Refining a minibinder against a DUF3077 protein

The target is a DUF3077 domain-containing protein from Enterobacteriaceae.

Target sequence: MTRRLPPPQQEKGETDIADDVFHATITARKLEELAHVYTEAYFSDKDNGNPAMYMASAIFDYAIKVCSELKNIEEKLS

Starting binder sequence: SMKSAIAKPRIFVLRIAVKPLSEIVDKGPKKEHIPQLLYYGKTFKSQLQYLKENSNDDDDLKEINSLLTTVSSDISKLEN

All structures and binding effects described here are computed predictions, not experimental measurements.

The first variant makes the binder swaps Ala17→Trp, Pro20→Ser and Gln47→Phe. In the binder's first helix, Ala17 grazes target Ile59, Phe60 and Ala63, and Pro20 rests on target Tyr38, Ile59 and Phe60; in its second, Gln47 meets target Cys67. Predicted affinity decreases, so the starting binder is kept. No reliable binding geometry emerges, but tryptophan may crowd a tight space, and serine may cover nonpolar surface poorly.

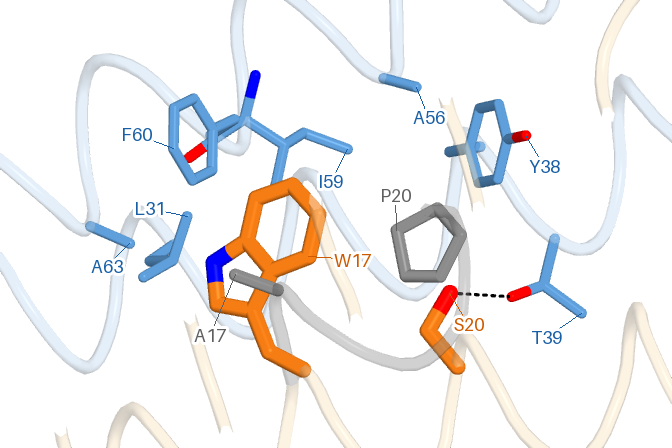
Ala17→Trp and Pro20→Ser near target Tyr38, Ile59 and Phe60, with old side chains gray, new ones orange and target residues blue. Throughout, dashed lines are the polar contacts of just the one model drawn; the text counts only contacts that most of the models share.

Next come Lys3→Asn and Tyr40→Leu. Lys3 brushes target Glu74, while Tyr40, in the second helix, lies across target Ser57, Phe60, Asp61 and Ile64 and hydrogen bonds to that aspartate. The calculation disfavors the pair and leaves the binder's placement uncertain. Leucine has neither tyrosine's broad ring nor its hydroxyl, a plausible source of the loss.

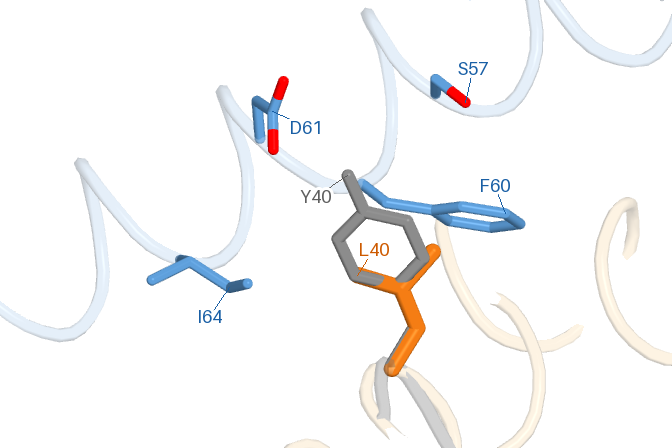
Tyr40→Leu, overlaid on the earlier pose, beside target Ser57, Phe60, Asp61 and Ile64.

Another variant combines Lys30→Asn, Tyr39→Trp and Phe44→Tyr. Lys30, in the loop between the helices, hydrogen bonds to target Asn50; Tyr39 skims target Ile64, and Phe44 sits against target Phe60 and Ile64. Predicted affinity is essentially unchanged, and the swaps are set aside. Trp39 leans on target Ile64, Tyr44 adds a hydrogen bond to the backbone of target Phe60, and binder His33 takes over the bond to target Asn50. The added contacts bring no evident benefit.

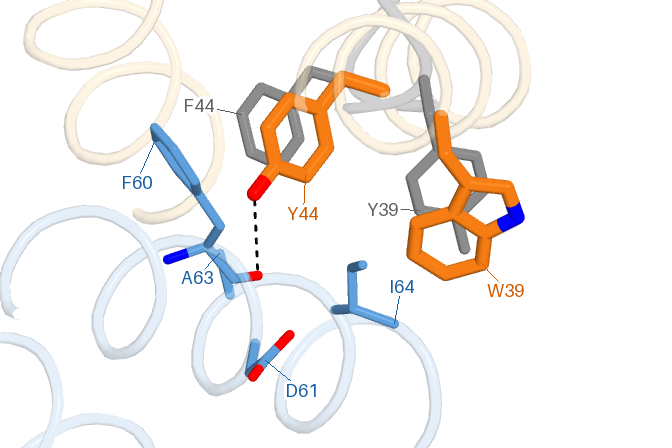
Phe44→Tyr and Tyr39→Trp beside target Phe60 and Ile64.

Val13→Trp and Leu21→Met both alter the first helix, where Val13 nestles among target Leu31, Ala63 and Val66, and Leu21 touches target Phe60. Together they are predicted to destabilize the complex. The new contacts cannot be assigned, though a site that suits valine may lack room for an indole ring.

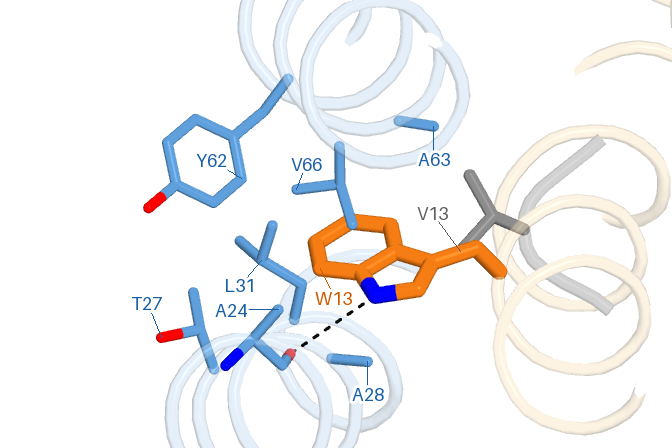
Val13→Trp among target Ala28, Leu31, Ala63 and Val66.

Ala17→Ser, Leu21→Met and Tyr40→Lys change residues that converge on target Phe60, Ala17 only lightly. Predicted affinity decreases sharply, with no dependable model of the complex. Polar serine and charged lysine probably make poor neighbors for the target's ring, even with its acidic Asp61 nearby.

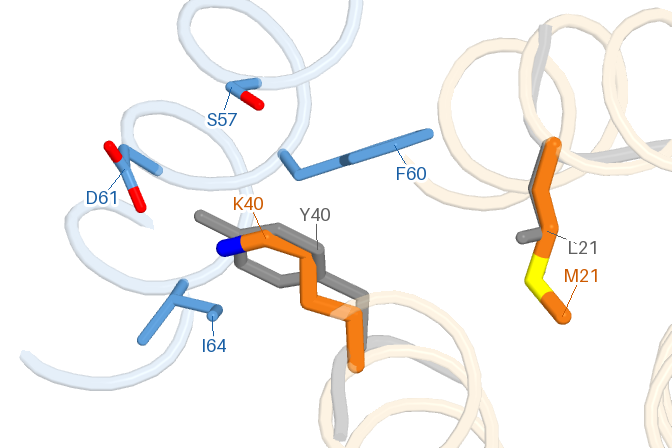
Tyr40→Lys and Leu21→Met, superimposed on the earlier pose, near target Phe60 and Asp61.

The next swaps are Ala17→Ser, Lys27→Arg and Glu32→Arg. Ala17 faces the target patch around Phe60, Lys27 lies against target Tyr42, and binder Glu32 has no steady partner. This variant is strongly disfavored by the calculation, and its geometry is unresolved. Ser17 has now featured in two large losses, suggesting a cost for burying its hydroxyl, although neither variant isolates it.

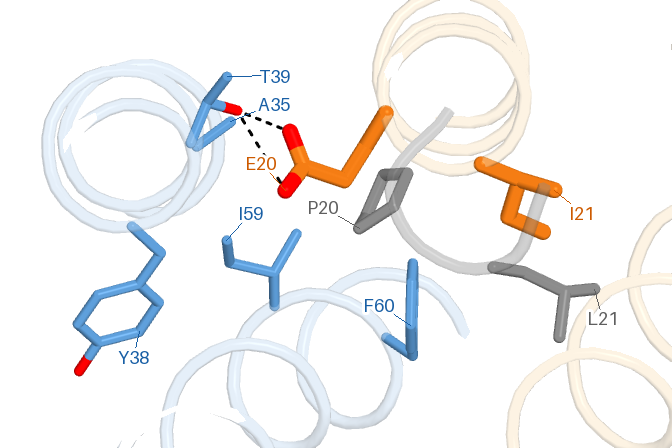
Lys27→Arg, placed on the earlier pose, near target Tyr42, Gly49 and Met53.

Pro20→Glu, Leu21→Ile and Tyr40→Asn each replace a side chain that covers target Phe60. Predicted affinity decreases. The binder cannot be positioned reliably, but a carboxylate and a small amide would likely give up water here without gaining much packing in return.

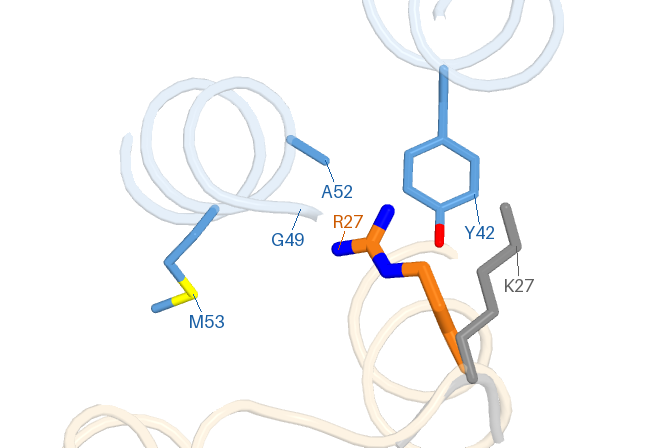
Pro20→Glu and Leu21→Ile near target Tyr38, Ile59 and Phe60.

Leu14→Met, Glu32→Ala and Phe44→Tyr come together. Leu14 contacts target Cys67, binder Glu32 makes no lasting contact, and Phe44 meets target Phe60 and Ile64. The combination is predicted to destabilize the complex and yields no trustworthy arrangement. Because Tyr44 appeared in a neutral variant, suspicion leans toward the other swaps.

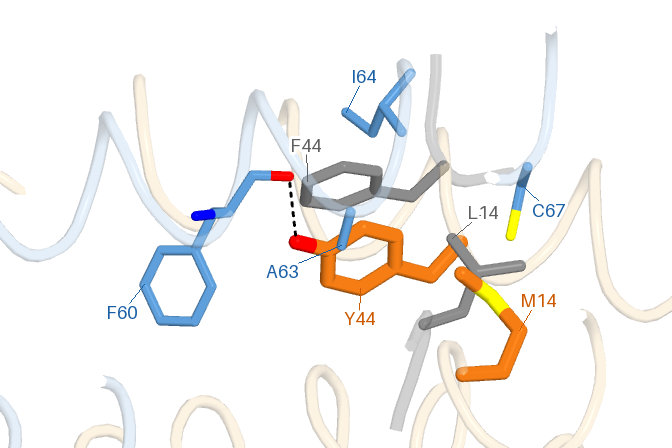
Phe44→Tyr and Leu14→Met beside target Phe60, Ile64 and Cys67.

A further variant carries Arg10→Glu, Phe12→Lys and Leu37→Phe. Arg10 lies on target Leu70 and forms a salt bridge with target Glu74, Phe12 grazes target Glu32, and Leu37 touches target Met53. Predicted affinity holds about level, and the starting binder remains the best design so far. Glu10 retains the packing but loses the bridge, while Phe37 reaches target Tyr42, Met53 and Phe60. Either the bridge matters little or the new packing offsets its loss.

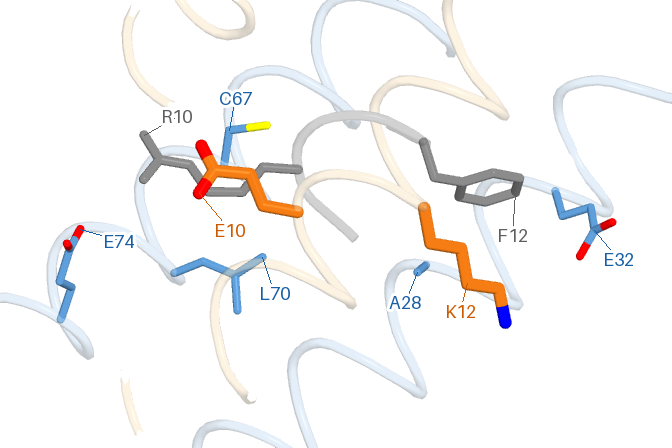
Arg10→Glu and Phe12→Lys near target Glu32, Leu70 and Glu74.

Phe12→Glu, Leu37→Arg and Phe44→Met alter, respectively, a faint contact with target Glu32, packing against target Met53, and the ring beside target Phe60 and Ile64. The calculation disfavors them heavily and settles on no clear binding mode. Glu12 may repel target Glu32, arginine may bring charge into a nonpolar site, and methionine may substitute poorly for a ring.

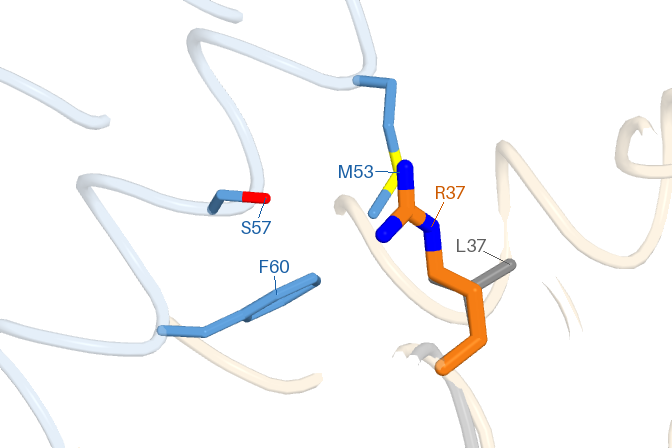
Leu37→Arg, overlaid on the earlier pose, near target Met53, Ser57 and Phe60.

Pro9→Ile and Gln36→Met change one residue in each of the first two helices. Pro9 touches target Leu70, and Gln36 touches target Met53. Predicted affinity increases, making this the best design so far and the base for what follows. Both positions keep their partners, while binder Met2 and Ile6 gain contact with target Val21, and binder Phe12 with target Ala28. Removing proline may regularize the helix, and methionine may better match its nonpolar neighbor; their shares cannot be separated.

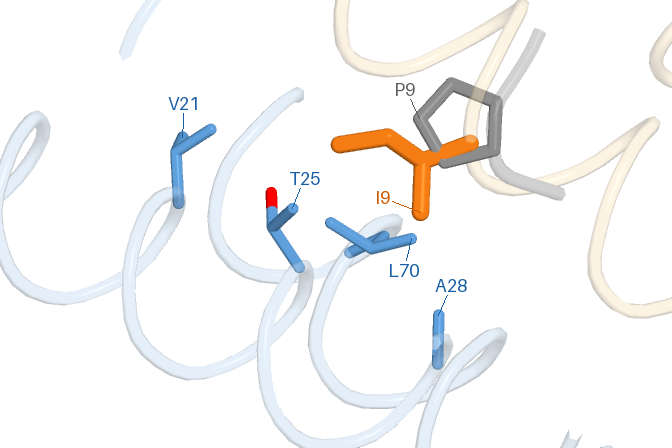
Pro9→Ile near target Val21, Thr25, Ala28 and Leu70.

On this background come Lys19→Asn, Lys27→Tyr and Phe44→Val. Lys19 has no regular partner, Lys27 rests on target Tyr42, and Phe44 on target Phe60 and Ile64. The swaps are predicted to destabilize the complex greatly. Without a reliable structure the cause is uncertain, but valine could leave a gap where the ring sat, and both it and asparagine are weak helix formers.

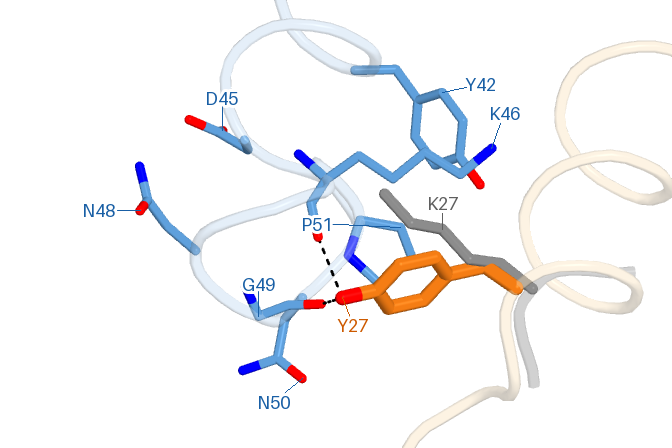
Lys27→Tyr beside target Tyr42, Gly49, Asn50 and Pro51.

Lys27→Leu, Leu37→Phe and Phe44→His replace the partners of target Tyr42, Met53, and Phe60 with Ile64, in that order. Predicted affinity decreases steeply, and the new contacts are undetermined. Phe37 was tolerated in an earlier combination, so losing Lys27 or putting a more polar ring at position 44 seems the likelier cause.

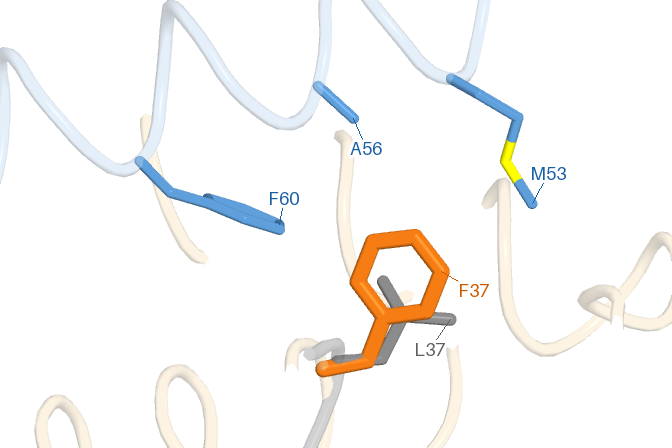
Leu37→Phe near target Met53, Ala56 and Phe60.

The following variant has Val13→Lys, Lys30→Phe and Tyr50→Arg. Val13 is surrounded by target Ala28, Leu31, Ala63 and Val66; Lys30 skims target Asn48 and Gly49; Tyr50 hydrogen bonds to target Glu74. It is strongly disfavored by the calculation, with no secure placement. Burying a charge at position 13 is a plausible penalty.

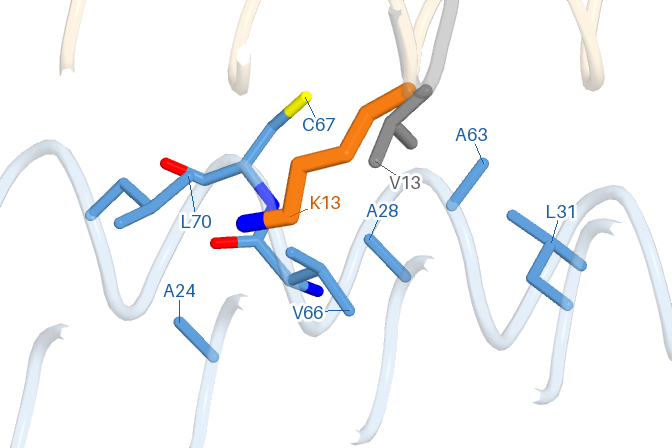
Val13→Lys, superimposed on the earlier pose, among target Ala28, Leu31, Ala63 and Val66.

Arg10→Met, Pro20→Leu and Glu23→Lys all lie in the first helix. Arg10 touches target Cys67 and Leu70 and pairs with target Glu74, Pro20 meets target Tyr38 and Phe60, and Glu23 contacts target Tyr42, also bonding to it through the binder backbone. Predicted affinity increases greatly, and all three swaps are carried forward. Met10 keeps the packing without the salt bridge, Leu20 also reaches target Ile59, and Lys23 lies against target Thr39 and Phe43. Elsewhere, binder Ile24 gains target Phe60, though some other contacts lapse. Fuller nonpolar coverage and the removal of another helical proline may both contribute.

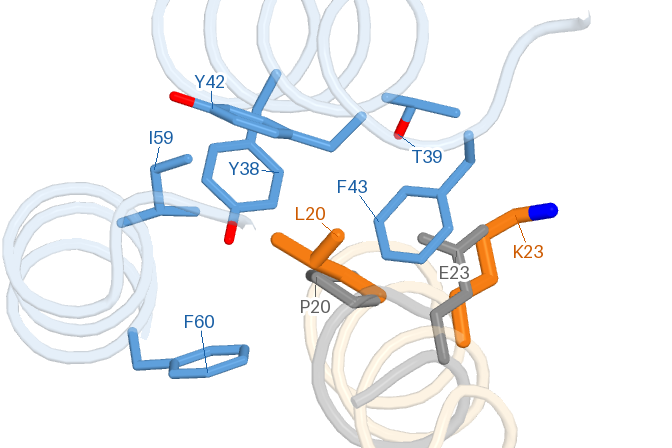
Pro20→Leu and Glu23→Lys beside target Tyr38, Thr39, Phe43, Ile59 and Phe60.

Lys3→His is then paired with His33→Val. Lys3 now runs along target Glu74 and Leu77 and hydrogen bonds to target Ser78, while His33 touches target Met53. The pair is predicted to destabilize the complex and is dropped. His3 bonds to target Glu74 instead, and Val33 keeps its partner. Binder Met2 shifts from target Val21 and Leu77 to target Glu74, and binder Ile6 also leaves that valine, so the lost nonpolar packing may outweigh the new bonding.

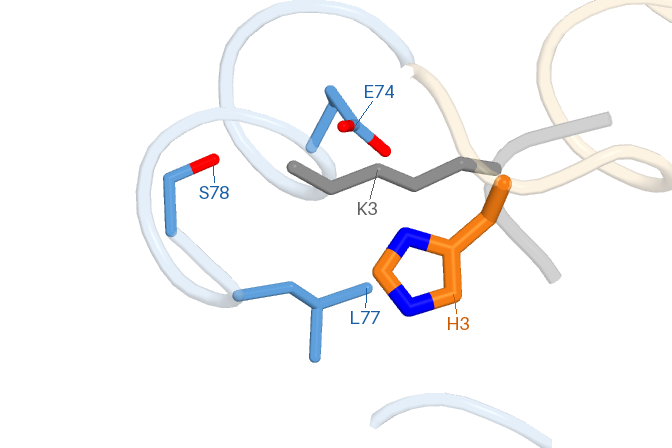
Lys3→His near target Glu74, Leu77 and Ser78.

Leu14→Ile, Tyr40→His and Phe44→Tyr follow. Leu14 meets target Cys67, both rings cover target Phe60 and Ile64, and Tyr40 also bonds to target Ser57 and Asp61. A large decrease in predicted affinity results. Ile14 and Tyr44 preserve their contacts, the latter adding a bond to the backbone of target Phe60. His40 still bonds to target Asp61 but no longer packs against it or reaches target Ser57. Tyrosine's length may matter at position 40, although branching at position 14 could also cost something.

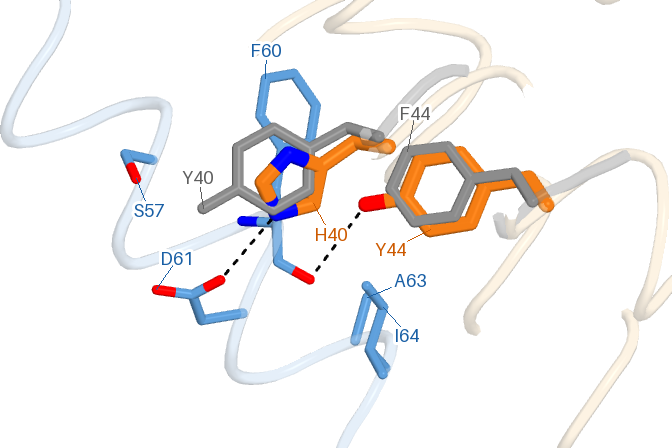
Tyr40→His and Phe44→Tyr beside target Ser57, Phe60, Asp61 and Ile64.

Another variant brings His33→Phe, Ile34→Val and Gln47→Met. His33 rests on target Met53, Ile34 has no steady target contact, and Gln47 only brushes target Ile64, Cys67 and Ser68. The calculation neither favors nor disfavors it appreciably, so it is not kept. Phe33 stays on target Met53, and Met47 settles against target Ile64 and Cys67. The contacts do not explain why this closer packing brings no gain.

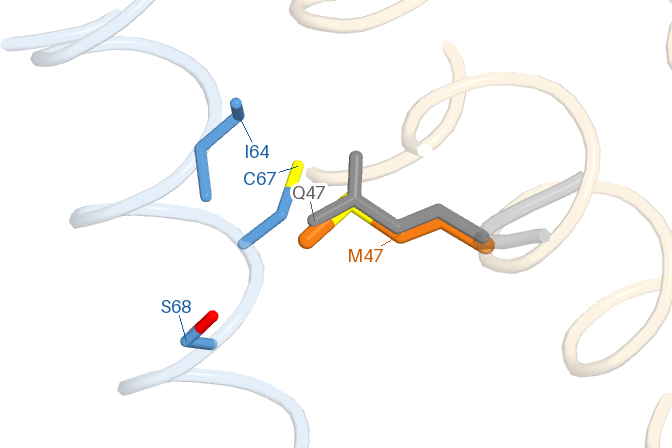
Gln47→Met near target Ile64, Cys67 and Ser68.

Ser22→Thr and Lys30→Glu are combined with Gln47→Met. Neither Ser22 nor Lys30 holds a steady contact in the best design so far, and Gln47 lightly touches target Ile64, Cys67 and Ser68. This variant is predicted to stabilize the complex and is adopted. Met47 packs as in the previous variant, Thr22 has no steady partner, and Glu30 grazes target Asn50. Binder Lys27 gains a bond to the backbone of target Gly49 and contact with target Pro51. Since Met47 also appeared in a neutral combination, a better fit against this target loop may contribute.

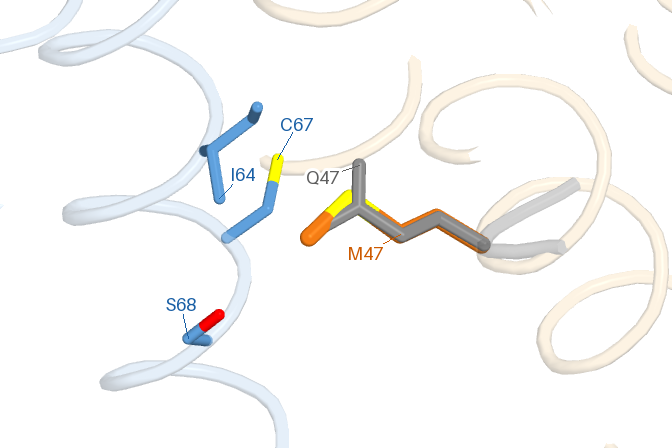
Gln47→Met alongside target Ile64, Cys67 and Ser68.

This variant is the best design overall, with predicted affinity far above that of the start. It carries Pro9→Ile, Arg10→Met, Pro20→Leu, Ser22→Thr, Glu23→Lys, Lys30→Glu, Gln36→Met and Gln47→Met.

Final binder sequence: SMKSAIAKIMIFVLRIAVKLLTKIVDKGPEKEHIPMLLYYGKTFKSMLQYLKENSNDDDDLKEINSLLTTVSSDISKLEN

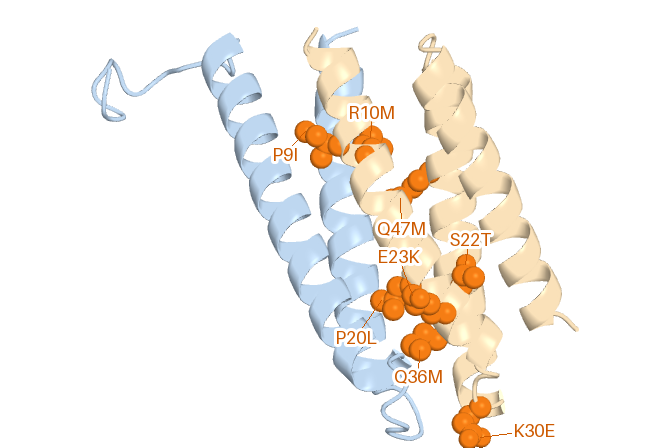
The whole final complex, with the target pale blue, the binder pale orange and side chains that differ from the start as orange spheres.

For this target, the predictions favor two binder helices covering a long, mostly nonpolar surface, though grouped swaps make each positional preference an inference. At the center, target Phe60 and Ile64 are met by aliphatic binder residues at 20, 21 and 24 and by rings at 40 and 44. Tyrosine suits 40, where it also bonds to target Ser57 and Asp61, and phenylalanine suits 44. Nonpolar side chains at 9, 10, 14 and 47 cover target Cys67 and Leu70, those at 36 and 37 cover target Met53, and binder Met2 and Ile6 extend the interface to target Val21. At the edges, the predictions favor keeping binder Lys3, Lys27 and Tyr50 for polar contacts, whereas the salt bridge from position 10 appears dispensable.

The calculation disfavors variants with bulky or polar replacements for binder Val13 and Ala17, polar or charged residues at 20 or 37, or loss of the six-membered rings at 40 and 44. It favors those that replace the prolines at 9 and 20 with nonpolar side chains better suited to a helix.